Fitting a minibinder to a tarantula's translationally-controlled tumor protein

How does a small helical protein hold on to a surface where oily side chains, acidic groups and exposed backbone lie side by side? Covering the nonpolar parts releases water, but any polar group buried along the way needs a new partner. That is the problem posed by our site, a patch of strands, loops and helix on the translationally-controlled tumor protein homolog of Grammostola rosea.

Here is the target: MIIFKDMITGDEMFTDSSKYKVVDDCILEVECRHVTRRMGDIQLEGANPSQEEADEGTDEVTESGLDLVLNQRLVETGFSKSDYKNYLKTYTKALQDKWKEVGMSDSQMAEAKTKFTEAVKKVLPKVGDLQFFMGESSNPDGLVALLEYRENSDGTETPVMMFFKHGLEEEKV

And here is the starting minibinder, 67 residues long: QFFDPEDFERMRRLFSRIYEIFRREGNYPGLRELFFRYMEARGFSRREIERYFFPFLRFIRYLEENQ

Folding the sequences together gives this model.
Amino acid sequence: MIIFKDMITGDEMFTDSSKYKVVDDCILEVECRHVTRRMGDIQLEGANPSQEEADEGTDEVTESGLDLVLNQRLVETGFSKSDYKNYLKTYTKALQDKWKEVGMSDSQMAEAKTKFTEAVKKVLPKVGDLQFFMGESSNPDGLVALLEYRENSDGTETPVMMFFKHGLEEEKV
Amino acid sequence: QFFDPEDFERMRRLFSRIYEIFRREGNYPGLRELFFRYMEARGFSRREIERYFFPFLRFIRYLEENQ
């Protein structure tokens, strides 16, 4: 199992339990699913559910949203295009400092910067149509994931969460 | 473009007050919930509050760094 973490904050952003692909070696595109699920309502075969008074609580303790957002406790925020550009300036510098801190070679850092710049060029024109998510810590220095709804050939839509590849670190467990 | 200084100063004072409440009281489920409830009580729309949340977090980081 692979956990993809924000390399600046350490927040867990998604895992390989989701369907994902790498686009142009610069963006991870993660397919999300809409879910509605009930908290705490786990039935175990053979167990006698101990009761307390959960009568009023069983009614409507549900959560709805994208599986990635619920599983990783991602936190939505908003940006204008200009605010997002300002965020990217700060994030780009922090990211380069982090690459150096973790011991990337000069050639690795140069390649990473090229790929990250390509990723920014791909997402910046469509920022007005995207939603934005921080990791669980709500740390504004970290990676902000980008949500896009894509139309499928059958007319339905697929929510796709995009992550800058070079802002993630992988943890095998 | 160029912000009206009075509006900028009012927003900074509002952010400082929300942060002071969060630090002093400790009774809220989290900083995001406190921020949203406080901003709604001041008549901001949900969309405005979502947009202001990131600037609020950056302002807090600035305050923490400057003690």
């Amino acid at each position: 199992m692979i956990i993809f973490k924000d390399m600046i904050t350490g927040d867990e952003m998604f895992t390989d339990s989701s369907k994902y692909k790498v686009v142009d070696d610069c963006i991870l595109e993660v397919e999300c699913r809409h879910v509605t699920r009930r908290m705490g309502d786990i039935q175990l075969e053979g167990a006698n559910p101990s009761q307390e008074e959960a009568d009023e609580g069983t009614d409507e303790v549900t959560e709805s949203g994208l599986d990635l957002v619920l599983n990783q406790r991602l936190v939505e925020t908003g940006f204008s295009k200009s605010d997002y550009k300002n965020y990217l300036k700060t994030y780009t510098k922090a990211l380069q400092d982090k690459w150096k801190e973790v011991g990337m070679s000069d050639s690795q850092m140069a390649e990473a910067k090229t790929k990250f710049t390509e990723a920014v060029k791909k997402v910046l024109p469509k920022v007005g149509d995207l939603q934005f998510f921080m990791g669980e810590s709500s740390n504004p220095d970290g990676l902000v994931a980008l949500l896009e709804y894509r139309e499928n050939s059958d007319g339905t839509e697929t929510p796709v969460m995009m992550f800058f590849k070079h802002g993630l670190e992988e943890e095998k467990v | 473009q160029f912000f009206d200084p009075e509006d900028f100063e009012r927003m900074r004072r509002l952010f400082s007050r929300i942060y002071e409440i969060f630090r002093r009281e400790g009774n809220y489920p989290g900083l995001r919930e406190l921020f949203f409830r406080y901003m709604e009580a001041r008549g901001f729309s949900r969309r405005e509050i979502e947009r202001y949340f990131f600037p609020f977090l950056r302002f807090i980081r600035y305050l923490e760094e400057n003690q």

Every structure and binding outcome here is a computed prediction, and none comes from an experiment. At each step, a script mutates the best design so far, which we call the reference, and we compare the two.

We begin with p.Arg61Lys, in the binder's third helix. The starting design cannot be placed reliably on the target, so the arginine's contacts are unknown. Predicted binding is slightly stronger, and this becomes the reference. Lys61 lies against the target's Pro140 and Asp141 and forms a salt bridge with the aspartate. Perhaps the shorter side chain presents its positive charge at a more suitable distance.

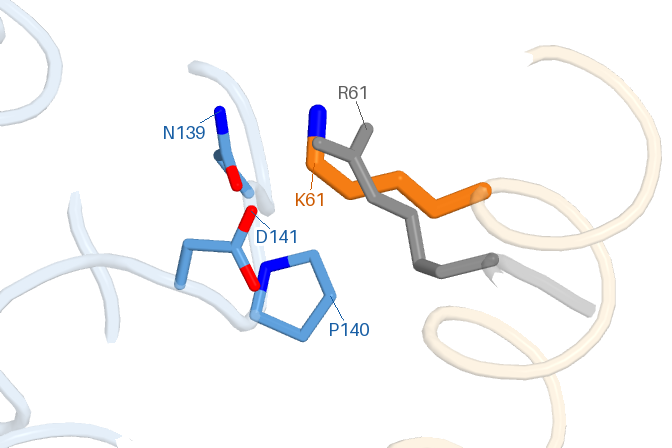
The p.Arg61Lys mutation, with the old side chain gray, the new one orange, and target Asn139, Pro140 and Asp141 blue. These views use one predicted model apiece and draw its polar contacts as dashes; the text follows the consensus of the predictions, so the two can differ.

Next comes p.Glu50Gln, in the same helix, where the glutamate's backbone is hydrogen-bonded to the backbone of target Gly78. The variant scores slightly below the reference and is dropped. Its position on the target becomes uncertain. Glutamine could make the same backbone bond, so that contact does not explain the loss.

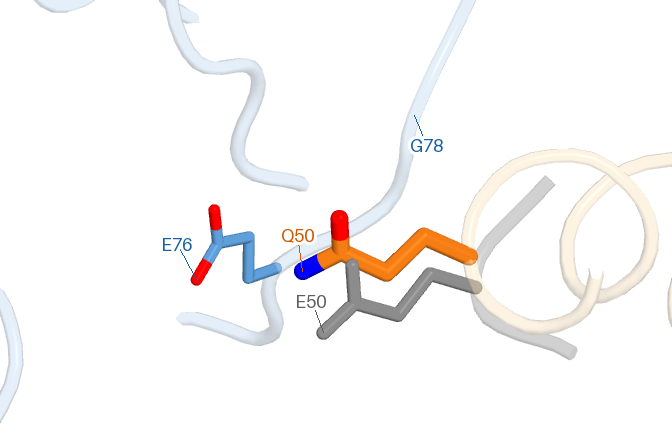
The p.Glu50Gln mutation beside target Glu76 and Gly78.

Also in the third helix, p.Arg47Lys replaces an arginine with no consistent partner on the target. The exchange is predicted to be neutral and is not kept. Lysine finds no partner either, and the charge is the same.

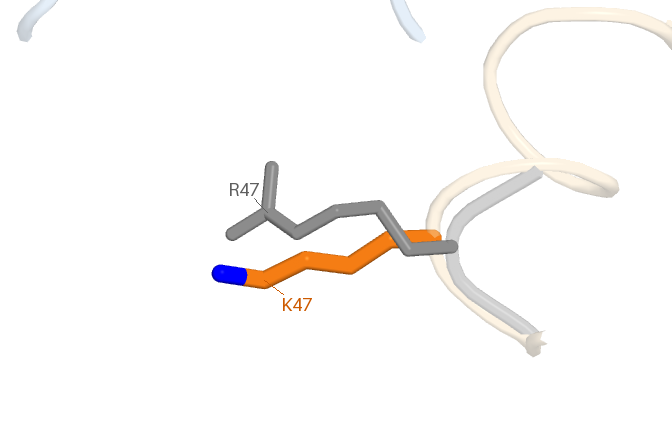
The p.Arg47Lys mutation, with no target residue near enough to draw.

In the second helix, p.Arg37Ala trims another arginine that makes no lasting target contact. Predicted binding is about the same, so the reference stands. Alanine also stays unengaged. Binder Glu65 no longer sits near the like charge of target Asp141, though this brings no evident benefit.

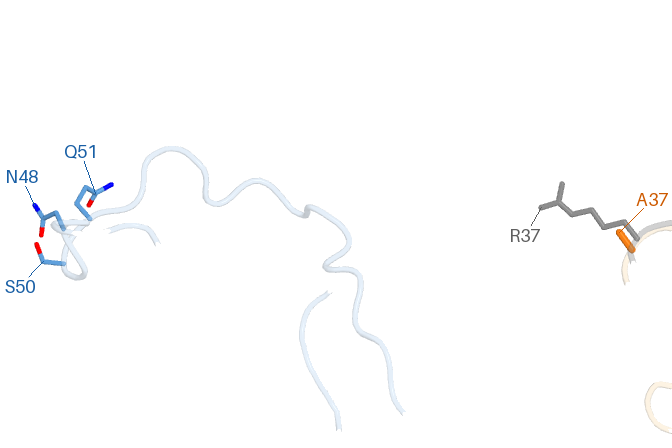
The p.Arg37Ala mutation with target Asn48, Ser50 and Gln51.

Now consider p.Phe54Gln. This third-helix phenylalanine nestles among the target's Thr77, Phe79, Tyr87, Met134 and Pro140. The mutation is predicted to be deleterious, and we keep phenylalanine. The variant has no dependable binding mode, probably because a polar amide is a poor substitute for an aromatic ring in such nonpolar surroundings.

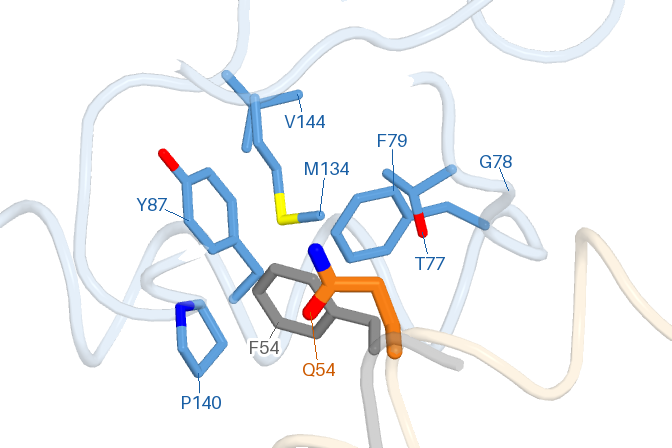
The p.Phe54Gln mutation amid target Thr77, Phe79, Tyr87, Met134 and Pro140.

The following step combines p.Pro29Ser, p.Arg32Asn and p.Glu65His. Pro29, in a binder loop, has no regular target contact; Arg32, in the second helix, hydrogen-bonds to the backbone of target Glu76; and Glu65, in the third, lies near target Asp141. Predicted binding is weaker, and the set is discarded. No clear placement emerges. Asparagine may be too short for arginine's hydrogen bond, but we cannot single out one mutation.

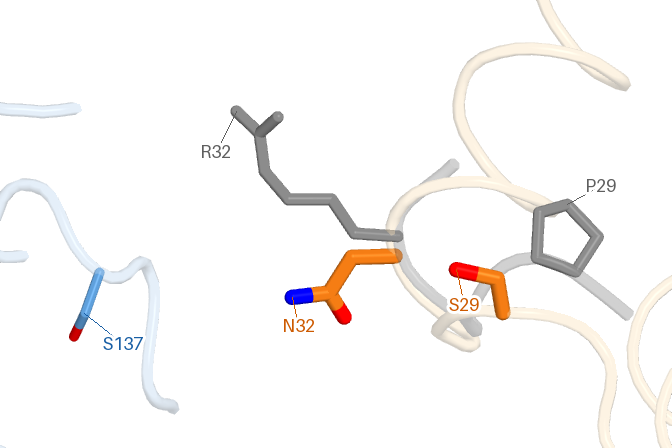
The p.Arg32Asn and p.Pro29Ser mutations with target Ser137, the old binder overlaid on the new pose.

With p.Pro29Tyr, that unengaged loop proline changes alone. The design scores level with the reference, which stays. Its placement is doubtful, so we cannot assign the tyrosine any contacts.

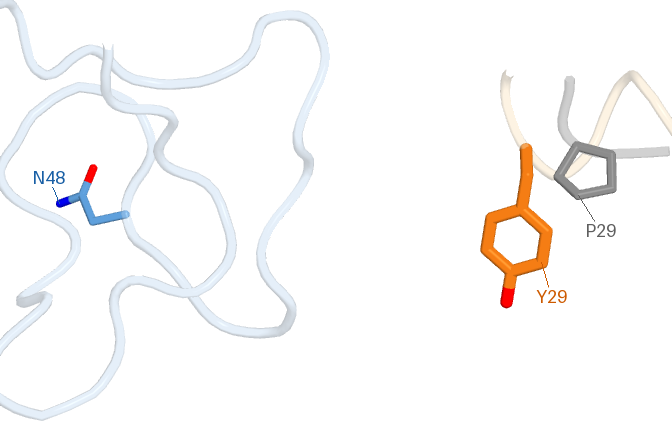
The p.Pro29Tyr mutation with target Asn48.

Then we have p.Arg32His, p.Glu33Lys and p.Phe54Arg together. These replace the arginine bonded to target Glu76, its neighbor with no stable target contact, and the ring beside target Phe79 and Tyr87. The combination is disfavored by the calculation and set aside, with no trustworthy picture of the complex. Putting a charge in the nonpolar patch is a plausible cause, consistent with the glutamine result, although the other mutations may contribute.

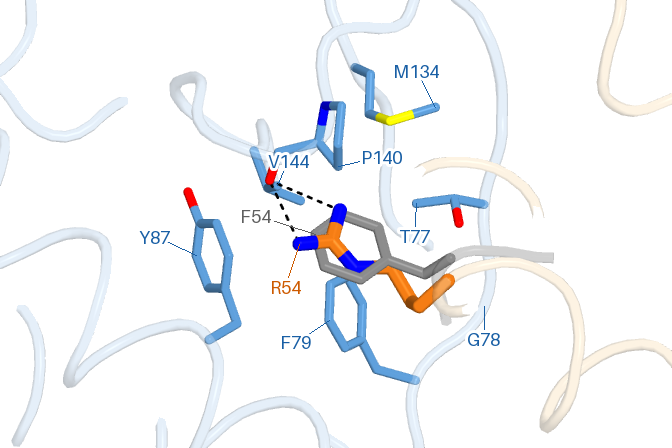
The p.Phe54Arg mutation amid target Phe79, Tyr87, Met134, Pro140 and Val144.

Another trio is p.Arg37Asn, p.Glu50Ala and p.Phe53Trp. On the binder, Arg37 is unengaged, Glu50 has its backbone bond to target Gly78, and Phe53, in the third helix, rests on target Met134. These changes are expected to hurt and are not retained. The binding geometry is unresolved. Tryptophan might be too bulky, but this step does not isolate it.

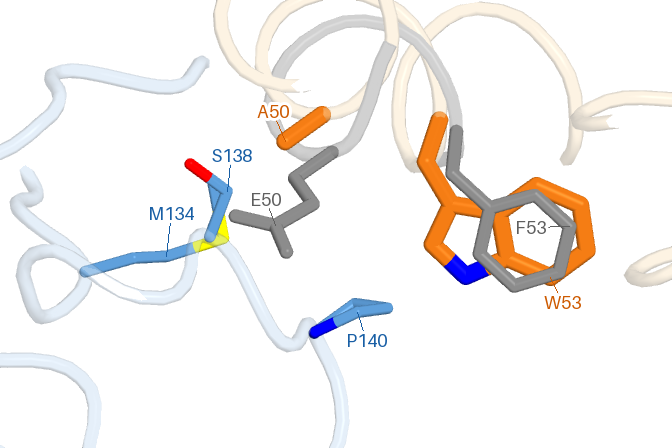
The p.Glu50Ala and p.Phe53Trp mutations with target Met134, Ser138 and Pro140, the old binder overlaid on the new pose.

What about p.Pro29Asn, p.Arg37Leu and p.Phe53Val? Of the residues replaced, only the phenylalanine consistently touches the target, at Met134. Predicted binding hardly moves, and the reference holds. The placement is again unreliable, so we have only a hint that binder position 53 can do without a ring.

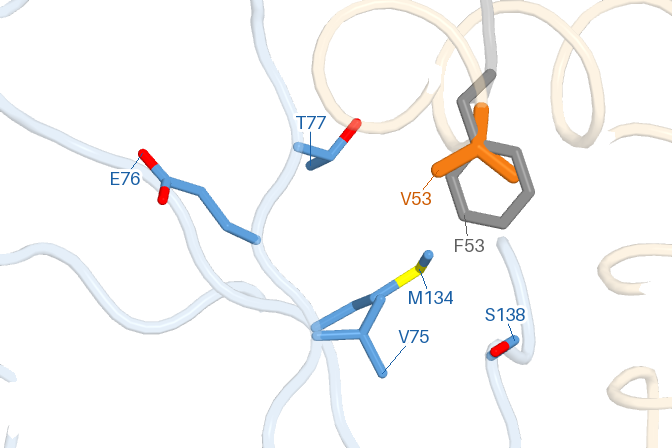
The p.Phe53Val mutation with target Val75, Glu76, Thr77, Met134 and Ser138.

Taken alone, p.Arg37Leu swaps the unengaged second-helix arginine for a nonpolar residue. It is predicted to be neutral and is left behind. As with alanine, no lasting contact forms, and binder Glu65 ceases to lie near target Asp141. This position seems to be outside the working interface.

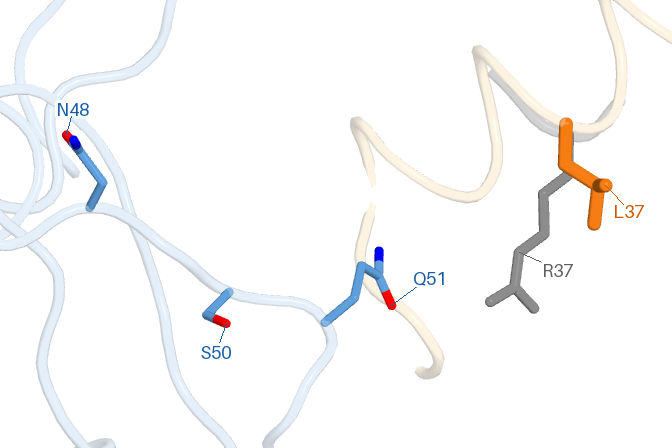
The p.Arg37Leu mutation with target Asn48, Ser50 and Gln51.

Back in the binder's loop, p.Tyr28Asn removes a ring with no regular target partner. The calculation shows no real preference, so tyrosine stays. Asparagine is equally unengaged. Elsewhere, binder Gln1 gains a hydrogen bond to target Asn86 while binder Arg32 loses its bond to target Glu76, and these shifts may offset each other.

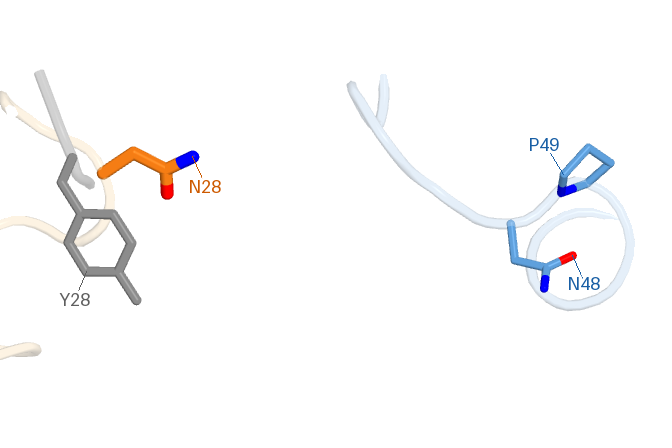
The p.Tyr28Asn mutation with target Asn48 and Pro49.

We turn to p.Glu33Ser, p.Arg37Thr and p.Glu65Arg. The first two positions have no persistent target contact, and the third holds the glutamate near target Asp141. The variant scores about even with the reference and is not adopted. None of the new residues settles against the target, so reversing the charge does not deliver the salt bridge you might expect.

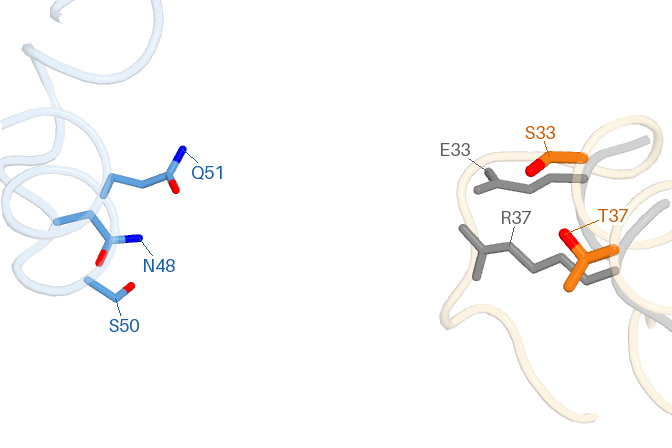
The p.Arg37Thr and p.Glu33Ser mutations with target Asn48, Ser50 and Gln51.

With p.Pro29Arg, a long, positive side chain replaces the loop proline that has no target partner. Predicted binding is essentially unchanged, and proline remains. The arginine makes no stable contact, which probably explains the indifference.

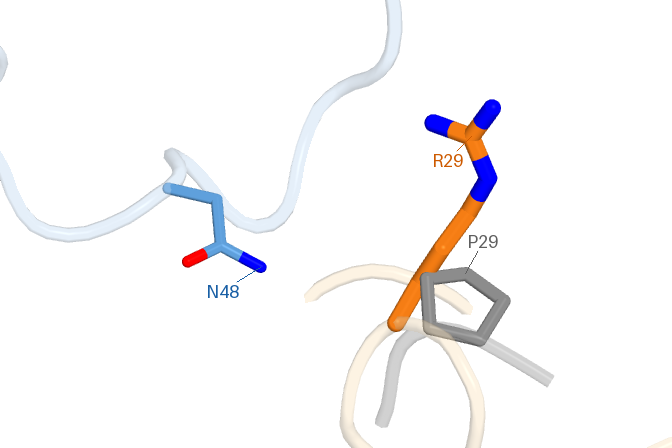
The p.Pro29Arg mutation with target Asn48.

Now p.Pro29Arg is joined by p.Arg37Ala and p.Arg58Leu. Of the old residues, only Arg58 in the third helix engages the target, leaning on Pro140 and forming a salt bridge with Asp141. The set is predicted to be neutral and is not carried forward.

Underneath, much rearranges. Binder Arg29 pairs with target Glu136 but also presses against the like-charged target Arg73. Leu58 keeps the proline contact without the salt bridge, and binder Lys61 loses its packing against target Pro140 and Asp141. Binder Gln1 hydrogen-bonds to target Asp83 and Asn86, and binder Arg32 settles against target Glu76. Gains and losses may simply cancel.

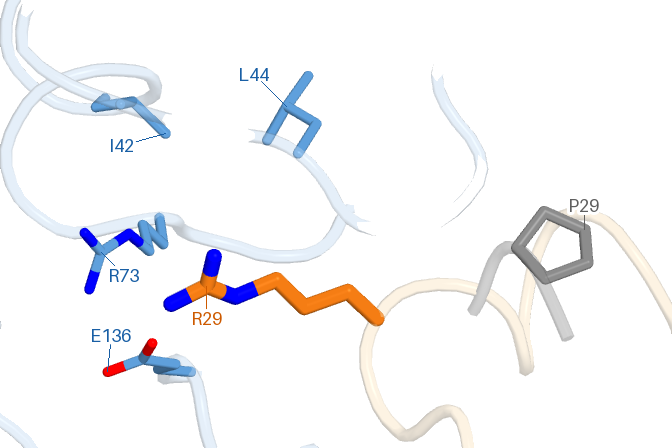
The p.Pro29Arg mutation with target Ile42, Leu44, Arg73 and Glu136, the old binder overlaid on the new pose.

The next combination is p.Leu14Ile, p.Pro29Arg and p.Arg58Leu. Binder Leu14, in the first helix, lacks a consistent target contact, as does Pro29, while Arg58 meets target Pro140 and Asp141. This is predicted to be beneficial, and all three mutations enter the reference. Ile14 stays unengaged, Arg29 lies near the like charge of target Arg73, and Leu58 rests on target Pro140. Binder Lys61 leaves that proline, and binder Glu65 is no longer close to target Asp141. These contacts do not readily explain the gain, especially since two of the mutations were also in the preceding neutral set.

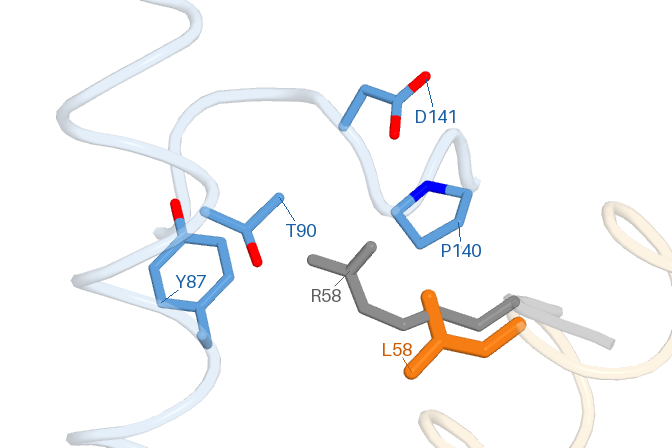
The p.Arg58Leu mutation with target Tyr87, Thr90, Pro140 and Asp141.

On this reference, p.Glu50Leu replaces the glutamate whose backbone bonds to target Gly78. Predicted binding is far stronger, and the mutation is kept. Leu50 preserves that bond, lies against target Glu76 and Thr77, and adds a hydrogen bond from its backbone to Thr77. Binder Arg32 now touches target Val75, and binder Arg46 forms a salt bridge with target Glu76. Removing a negative charge near Glu76 may help, but glutamine did that too and scored slightly lower. The likelier explanation is leucine's nonpolar bulk, which neither glutamine nor alanine supplies.

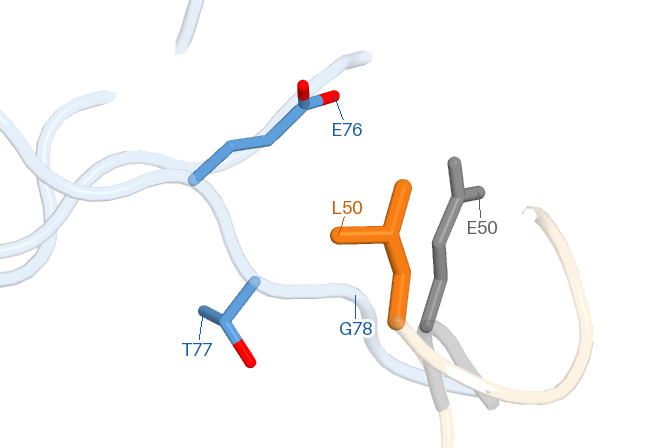
The p.Glu50Leu mutation beside target Glu76, Thr77 and Gly78.

That gives us the best design overall, carrying p.Leu14Ile, p.Pro29Arg, p.Glu50Leu, p.Arg58Leu and p.Arg61Lys. It scores far above the start, and its interface is predicted with moderate confidence.

Its sequence is: QFFDPEDFERMRRIFSRIYEIFRREGNYRGLRELFFRYMEARGFSRREILRYFFPFLLFIKYLEENQ

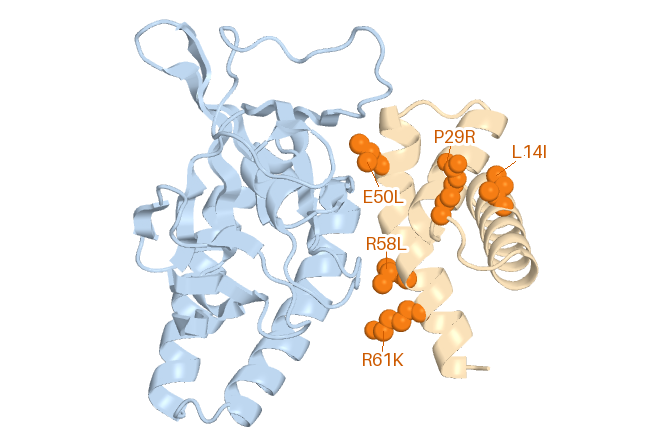
The whole final complex, with the target pale blue, the binder pale orange, and side chains that differ from the start as orange spheres.

So what does this target want? The predictions favor a nonpolar face on the binder's third helix. The clearest evidence is for leucine at position 50, against target Glu76 and Thr77 with its backbone bonded to Gly78, and phenylalanine at 54, among target Phe79, Tyr87, Met134 and Pro140. Binder Phe53 covers target Val75, Leu57 covers target Met134, Ser138 and Pro140, and Leu58 also meets that proline, although none of these three was changed alone.

Around that face, the predictions favor positive side chains with definite partners: lysine at 61 for target Asp141 and, on less direct evidence, arginines at 46 and 32 for the side chain and backbone of target Glu76. Changes at binder positions 28, 29, 37 and 47 offer little by themselves. What the predictions disfavor is a polar or probably a charged residue at 54 and, more mildly, glutamine at 50. They also suggest caution in replacing Arg32 or enlarging Phe53, though those warnings come only from combined mutations.